# Antibody variants against the putative esterase PA0474

The target was the putative esterase PA0474 from Pseudomonas aeruginosa: MMNVPEGFQPLFRSSPLLDLLGPFFCRQDAQRQLVVALRIDEKHCNHGGTAHGGLLSTLADVGLGYAMAFSREPPQPMVTVGLRLDFCGVARVGDWLEVHTRVDKLGQRMAFASARLHSGERLVASASGVFHLP

Starting antibody Fv, numbered sequentially along each chain: VH: QVQLVQSGAEVKKPGSSVKVSCKASGYTFKKSEISWVRQAPGQGLEYLGIIWIEYNVPNYNEKFKGRVTITADKSTSTAYMELSSLRSEDTAVYYCARMIQSKYYSENNDGVWGQGTMVTVSS VL: DVVMTQSPLSLPVTLGQPASISCRSSQSLRNILPGGFLYWFQQRPGQSPRRLIYEISKRSSGVPDRFSGSGSGTDFTLKISRVEAEDVGVYYCMQSEFQPFTFGQGTKLEIK

All structures and binding outcomes here came from prediction, and none was measured.

## Light-chain CDR-L1 and the heavy-chain loops

The first candidate, light-chain L33Q, was predicted to bind more weakly, though with some doubt. Leu33 had rested against target Phe12, whereas glutamine found no lasting partner. A polar amide may have been a poor substitute beside that ring, despite new heavy-chain contacts with target Ser14 and Phe25. The starting sequence remained the working design.

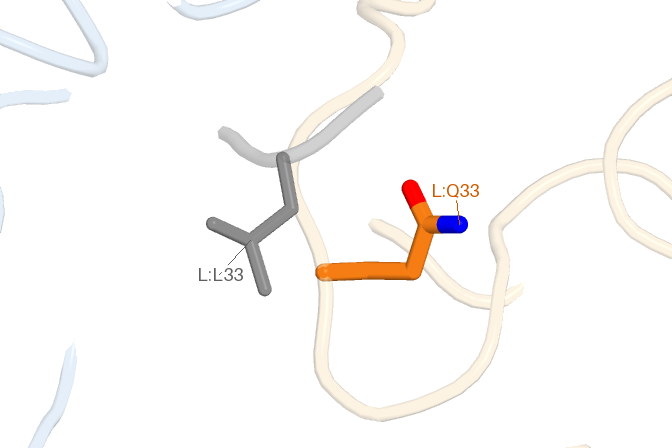
Light-chain L33Q, with the old side chain gray and the new one orange; target residues, blue in close-ups, are too distant to appear here. Each close-up shows one of several predicted models, with close polar atoms joined by dashes; the text goes by what most predictions agree on, which may be fewer bonds.

Heavy-chain Y104R made the modelled interaction slightly stronger and was carried forward. Tyr104 had lain along target Pro10, Leu11 and Phe12. Arginine packed only against Phe12 but added a backbone-to-backbone hydrogen bond with it. Since that bond used no side-chain atoms, the benefit may have come from how the loop sat.

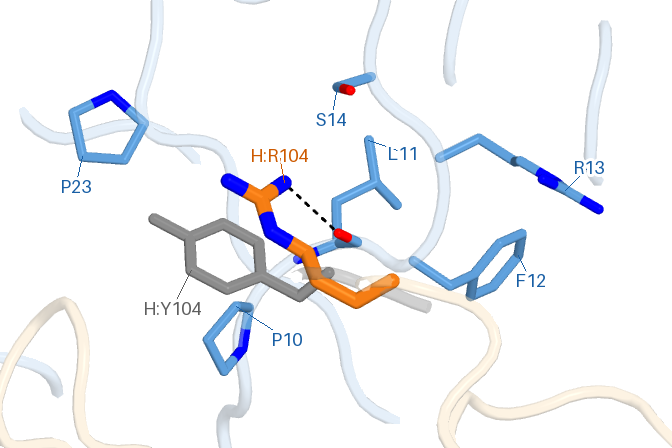
Heavy-chain Y104R beside target Pro10 through Ser14 and Pro23.

Heavy-chain Y55M+N59H was expected to reduce affinity greatly and was dropped. Tyr55 had packed against target Pro23 and Phe25, while Asn59 had hydrogen-bonded to the backbone of target Phe8. The edited antibody could not be placed reliably on the target, so there were no new contacts to interpret, and this candidate alone could not apportion the blame.

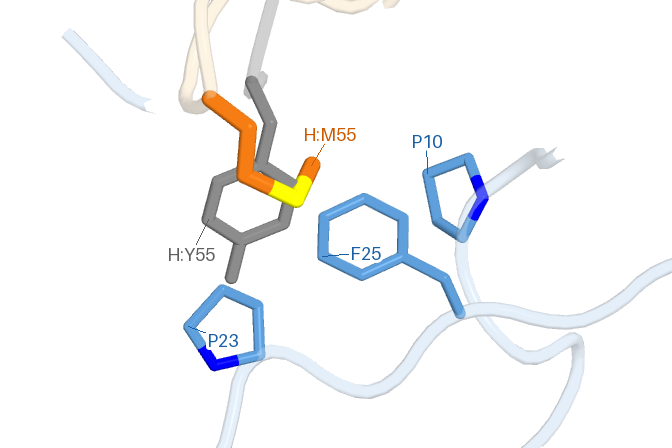
Heavy-chain Y55M with target Pro10, Pro23 and Phe25.

Light-chain L33N left predicted binding about the same and was not kept. In the working design, Leu33 now lay against target Gln28; asparagine met target Arg13 instead. Its light-chain neighbours gained contacts, including a hydrogen bond from Asn31 to target Glu73, but light-chain Glu97 lost its backbone bond to target Gln28. The gains and losses plausibly cancelled.

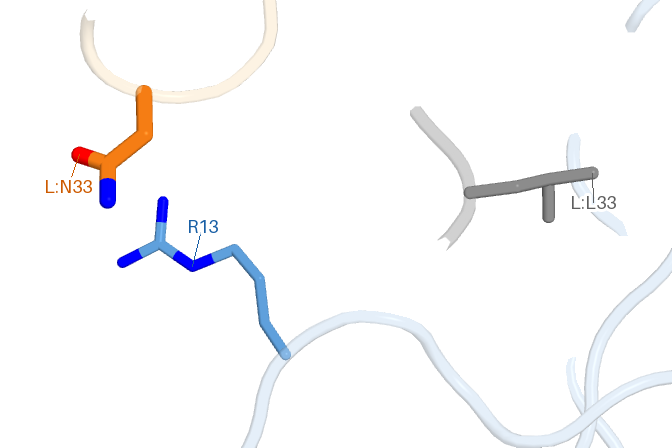
Light-chain L33N next to target Arg13.

With heavy-chain W52M, the modelled interaction became far weaker. Trp52 had covered target Gln9 and Pro10. Methionine touched target Pro10, Pro23 and Phe25 in a shifted pose, in which heavy-chain Tyr55, Val57 and Arg104 lost their packing against target Phe25, Val4 and Phe12, respectively. The broad, rigid indole probably positioned the antibody in a way that a flexible side chain could not, and it was retained.

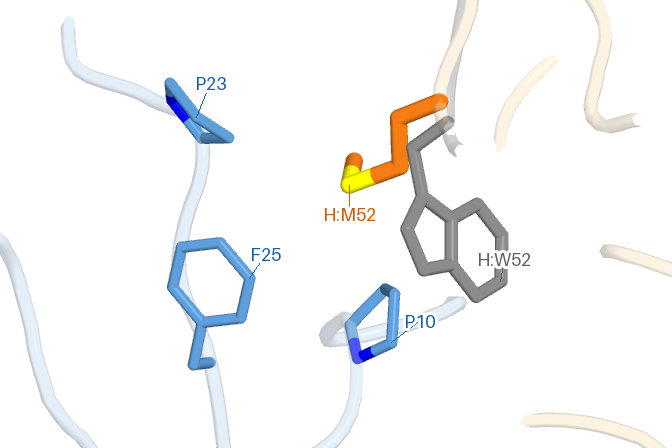
Heavy-chain W52M among target Pro10, Pro23 and Phe25.

The heavy-chain R104D candidate was predicted to bind more weakly, so arginine stayed. Aspartate still touched target Phe12 and formed a hydrogen bond to target Ser14, but the backbone pairing with Phe12 disappeared. The antibody also moved, and light-chain Ser28 lost its backbone bond to target Arg32. A short, acidic side chain apparently favored a less useful orientation.

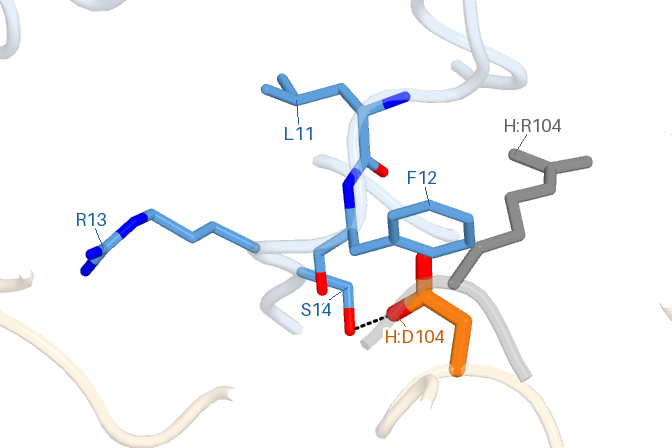
Heavy-chain R104D with target Leu11, Phe12, Arg13 and Ser14.

Light-chain I32N+L33R made no appreciable difference to expected affinity and was set aside. Ile32 and Leu33 had contacted target Phe70 and Gln28, respectively. Asn32 instead packed against target Pro75 and bonded to its backbone, while Arg33 reached target Phe12 and Phe70. Heavy-chain Arg104 gained a salt bridge to target Asp19 but let go of Phe12, suggesting an even exchange.

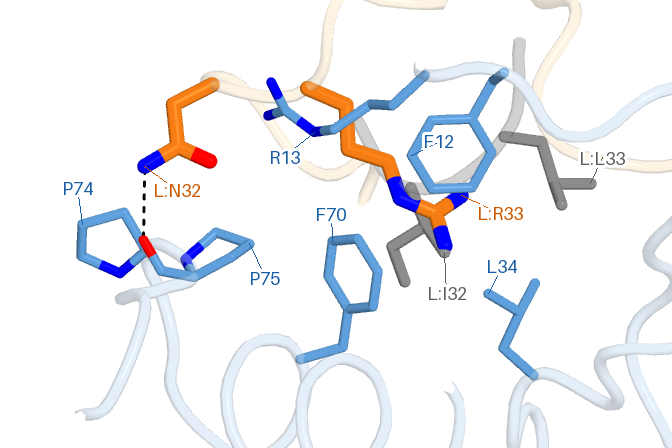
Light-chain I32N+L33R amid target Phe12, Arg13, Leu34, Phe70, Pro74 and Pro75.

Heavy-chain N59H, on its own, weakened the modelled interaction and was rejected. Histidine preserved the hydrogen bond to the target Phe8 backbone and added packing along target Gly7 to Gln9, so the contacts did not explain the decline. The loss was smaller than with Y55M+N59H, which implied that replacing heavy-chain Tyr55 had contributed to that earlier result.

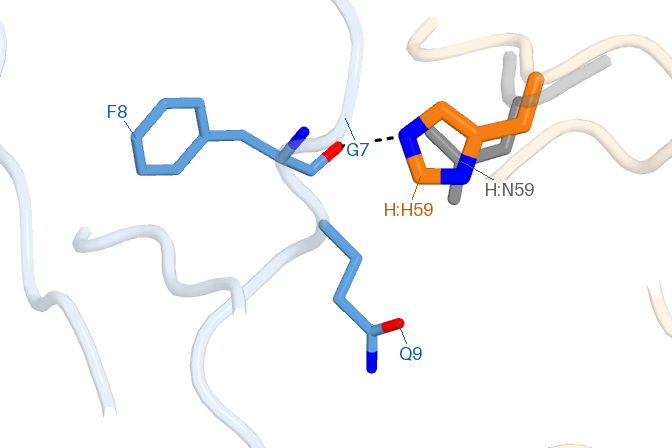
Heavy-chain N59H alongside target Gly7, Phe8 and Gln9.

## Around target Gln9 and Phe12

Heavy-chain S102Y + light-chain N31G was expected to enhance affinity, and both edits entered the working design. Ser102 had made no stable contact, whereas tyrosine packed against target Phe12, as heavy-chain Trp52 now also did. Light-chain position 31 only grazed target Phe70 before and after. The added aromatic packing may have outweighed the loss of hydrogen bonds from heavy-chain Asn59 and Arg104, although the glycine could also have helped.

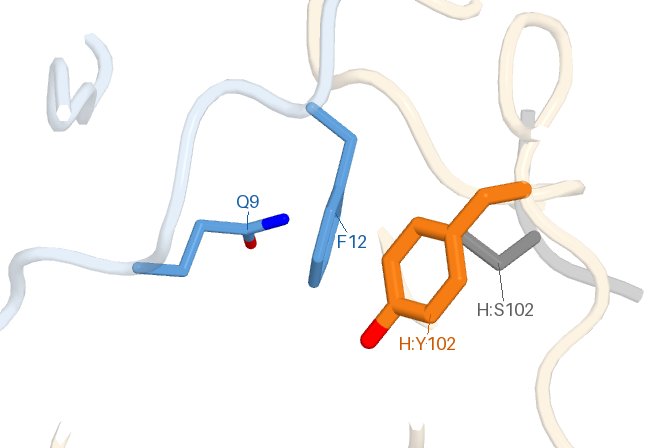
Heavy-chain S102Y near target Gln9 and Phe12.

After heavy-chain W52Y, predicted binding was essentially unchanged. Tyrosine covered the same target residues as tryptophan: Gln9, Pro10 and Phe12. Elsewhere, heavy-chain Asn59 regained its bond to target Phe8, while heavy-chain Lys65 lost a salt bridge to target Glu6. Set beside the methionine result, this suggested that a flat aromatic face was what mattered. The working design kept tryptophan.

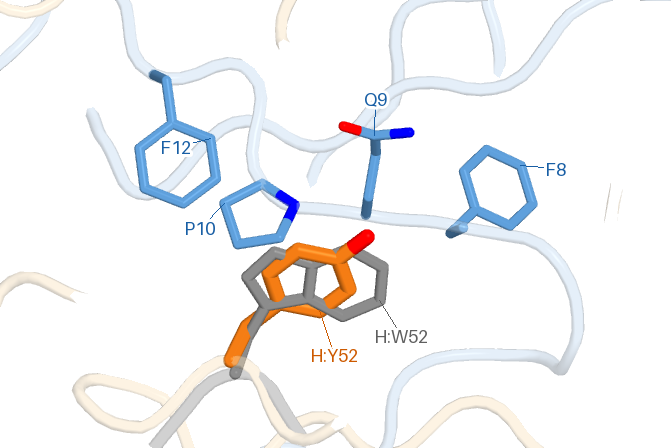
Heavy-chain W52Y with target Phe8, Gln9, Pro10 and Phe12.

Heavy-chain Y102L gave a weaker modelled interaction and was discarded. Leucine still touched target Phe12, but a branched aliphatic group may have matched that ring less well than tyrosine did. Heavy-chain Lys103 also came close to target Arg13, a potentially repulsive pairing of positive charges. Hydrophobic contact alone seemed insufficient here.

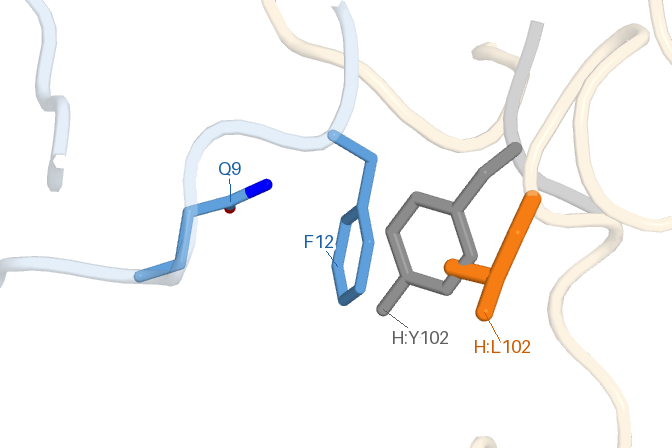
Heavy-chain Y102L beside target Gln9 and Phe12.

## The light-chain loops and heavy-chain position 59

Light-chain R30L+Q99P was predicted to bind more weakly and was not adopted. Arg30 had packed against target Arg32 and hydrogen-bonded to the backbone of target Phe70; leucine kept only the packing. Position 99 had no persistent target contact with either side chain. The missing hydrogen bond was one possible cause, but proline could also have altered CDR-L3, and the two effects were not separated.

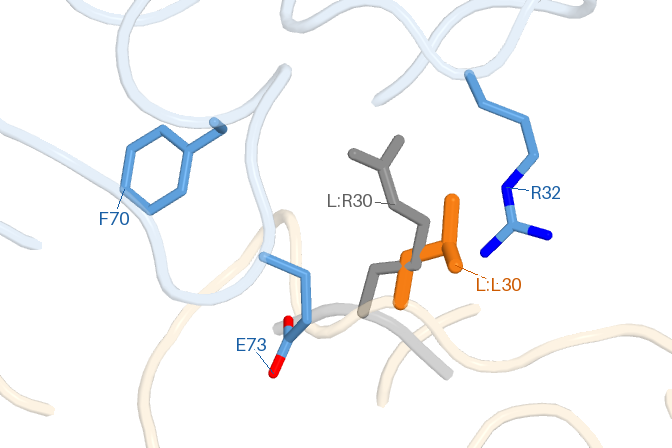
Light-chain R30L with target Arg32, Phe70 and Glu73.

For heavy-chain N59L + light-chain F98L, expected affinity held roughly level, and neither edit was kept. Asn59 had only brushed target Gly7 and Phe8 in the working design, and leucine settled against Gly7. Phe98 had packed against target Arg32, which its replacement scarcely reached. New hydrogen bonds from heavy-chain Tyr102 to target Gln9, Pro10 and Phe12 may have offset the lost packing.

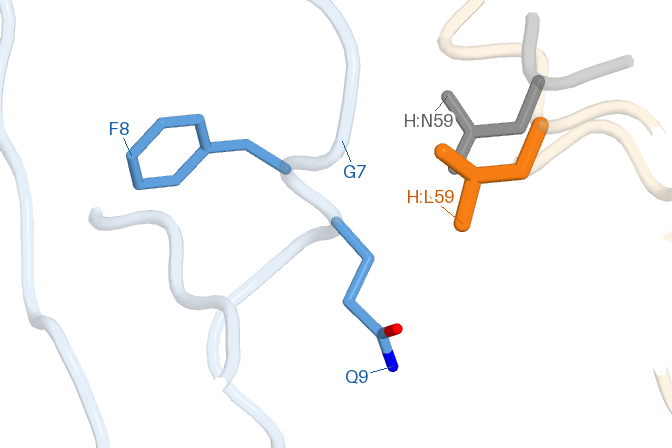
Heavy-chain N59L next to target Gly7, Phe8 and Gln9.

Light-chain F98A left the modelled interaction about as strong as before. Alanine gave up the packing against target Arg32 and made only glancing contact with target Gln28. That a whole ring could be removed suggested it contributed little, although new heavy-chain contacts with target Met1 and Phe8 may have compensated. Phe98 stayed in the working design.

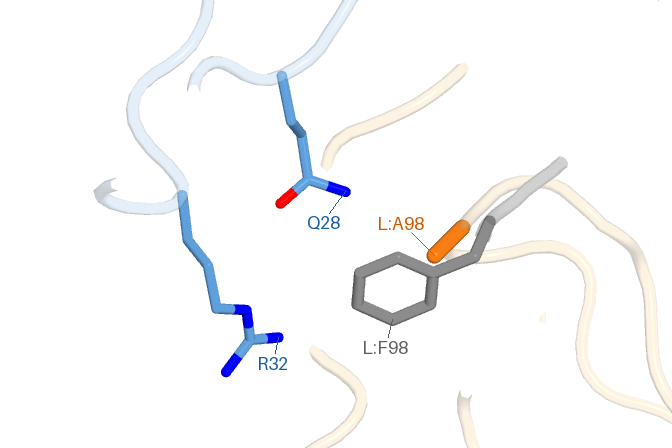
Light-chain F98A near target Gln28 and Arg32.

The light-chain I32R candidate was predicted to bind about as tightly as the working design and was passed over. Isoleucine had lain against target Arg32 and Leu34. In a shifted pose, arginine reached target Phe70 and Ser71 and bonded to the Phe70 backbone, while light-chain Leu33 lost contact with target Arg27. This part of the loop appeared to have several comparable ways of meeting the target.

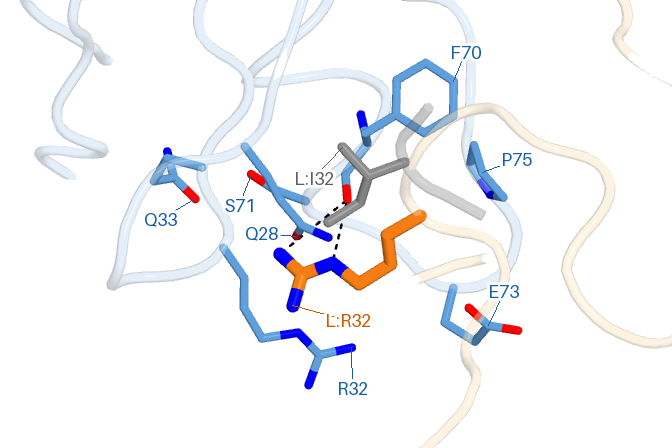
Light-chain I32R among target Gln28, Arg32, Gln33, Phe70, Ser71, Glu73 and Pro75.

Light-chain P34G strengthened the modelled interaction and was carried forward. Proline had packed against target Leu11 and Cys26, whereas glycine merely skimmed target Phe12. The gains lay in the heavy chain: Asn59 bonded to the target Phe8 backbone, and Tyr102 to target Gln9 and the Pro10 backbone. Removing the rigid proline may have let both chains settle better. Similar bonds had appeared in candidates with no predicted gain, however, so they were at most a partial explanation.

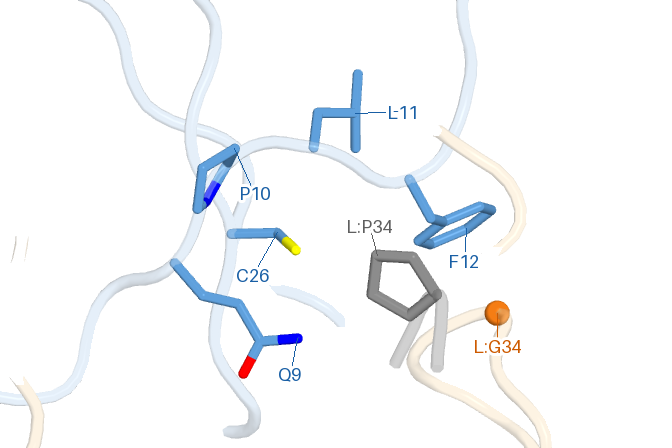
Light-chain P34G with target Gln9 through Phe12 and Cys26.

## The whole interface

The best design combined heavy-chain S102Y+Y104R with light-chain N31G+P34G, and was predicted to bind far more tightly than the starting antibody.

Its sequence was: VH: QVQLVQSGAEVKKPGSSVKVSCKASGYTFKKSEISWVRQAPGQGLEYLGIIWIEYNVPNYNEKFKGRVTITADKSTSTAYMELSSLRSEDTAVYYCARMIQYKRYSENNDGVWGQGTMVTVSS VL: DVVMTQSPLSLPVTLGQPASISCRSSQSLRGILGGGFLYWFQQRPGQSPRRLIYEISKRSSGVPDRFSGSGSGTDFTLKISRVEAEDVGVYYCMQSEFQPFTFGQGTKLEIK

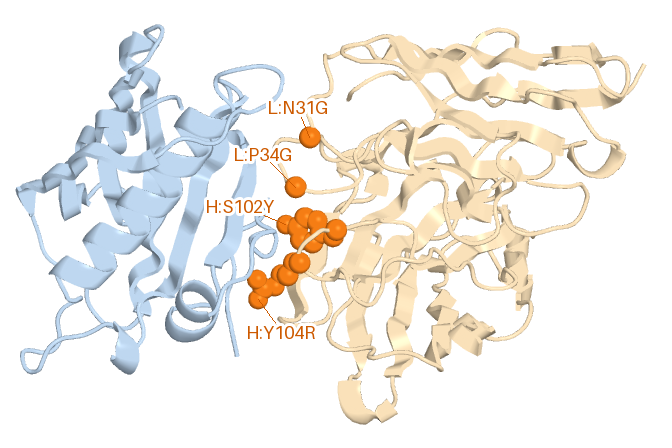
The final complex, with the target pale blue, the antibody pale orange and side chains that differ from the start as orange spheres.

Above all, the predictions favored aromatic heavy-chain side chains against target Gln9, Pro10, Phe12, Pro23 and Phe25. That meant tryptophan or tyrosine at position 52, tyrosine at 102 and, on less direct evidence, tyrosine at 55. Hydrogen bonds to the target backbone accompanied this packing: in the best design, heavy-chain Asn59 reached Phe8, Tyr102 reached Pro10 and Phe12, and Arg104 reached Leu11 and Phe12. At 104, arginine was only slightly preferred over tyrosine.

On the light chain, the predictions favored glycine over proline at 34 and, tentatively, keeping Arg30, which ended up bonded to the target Phe70 backbone and paired with target Glu73. Light-chain Ser28 and Glu97 held target Arg32 but were never varied. Light-chain positions 32, 33 and 98 were largely tolerant, apart from a probable penalty for glutamine at 33.

The edits to avoid, by these predictions, were heavy-chain W52M, N59H (alone or with Y55M), Y102L and R104D, along with light-chain R30L+Q99P. Extra contacts did not reliably raise predicted affinity, and were often accompanied by losses elsewhere in the interface.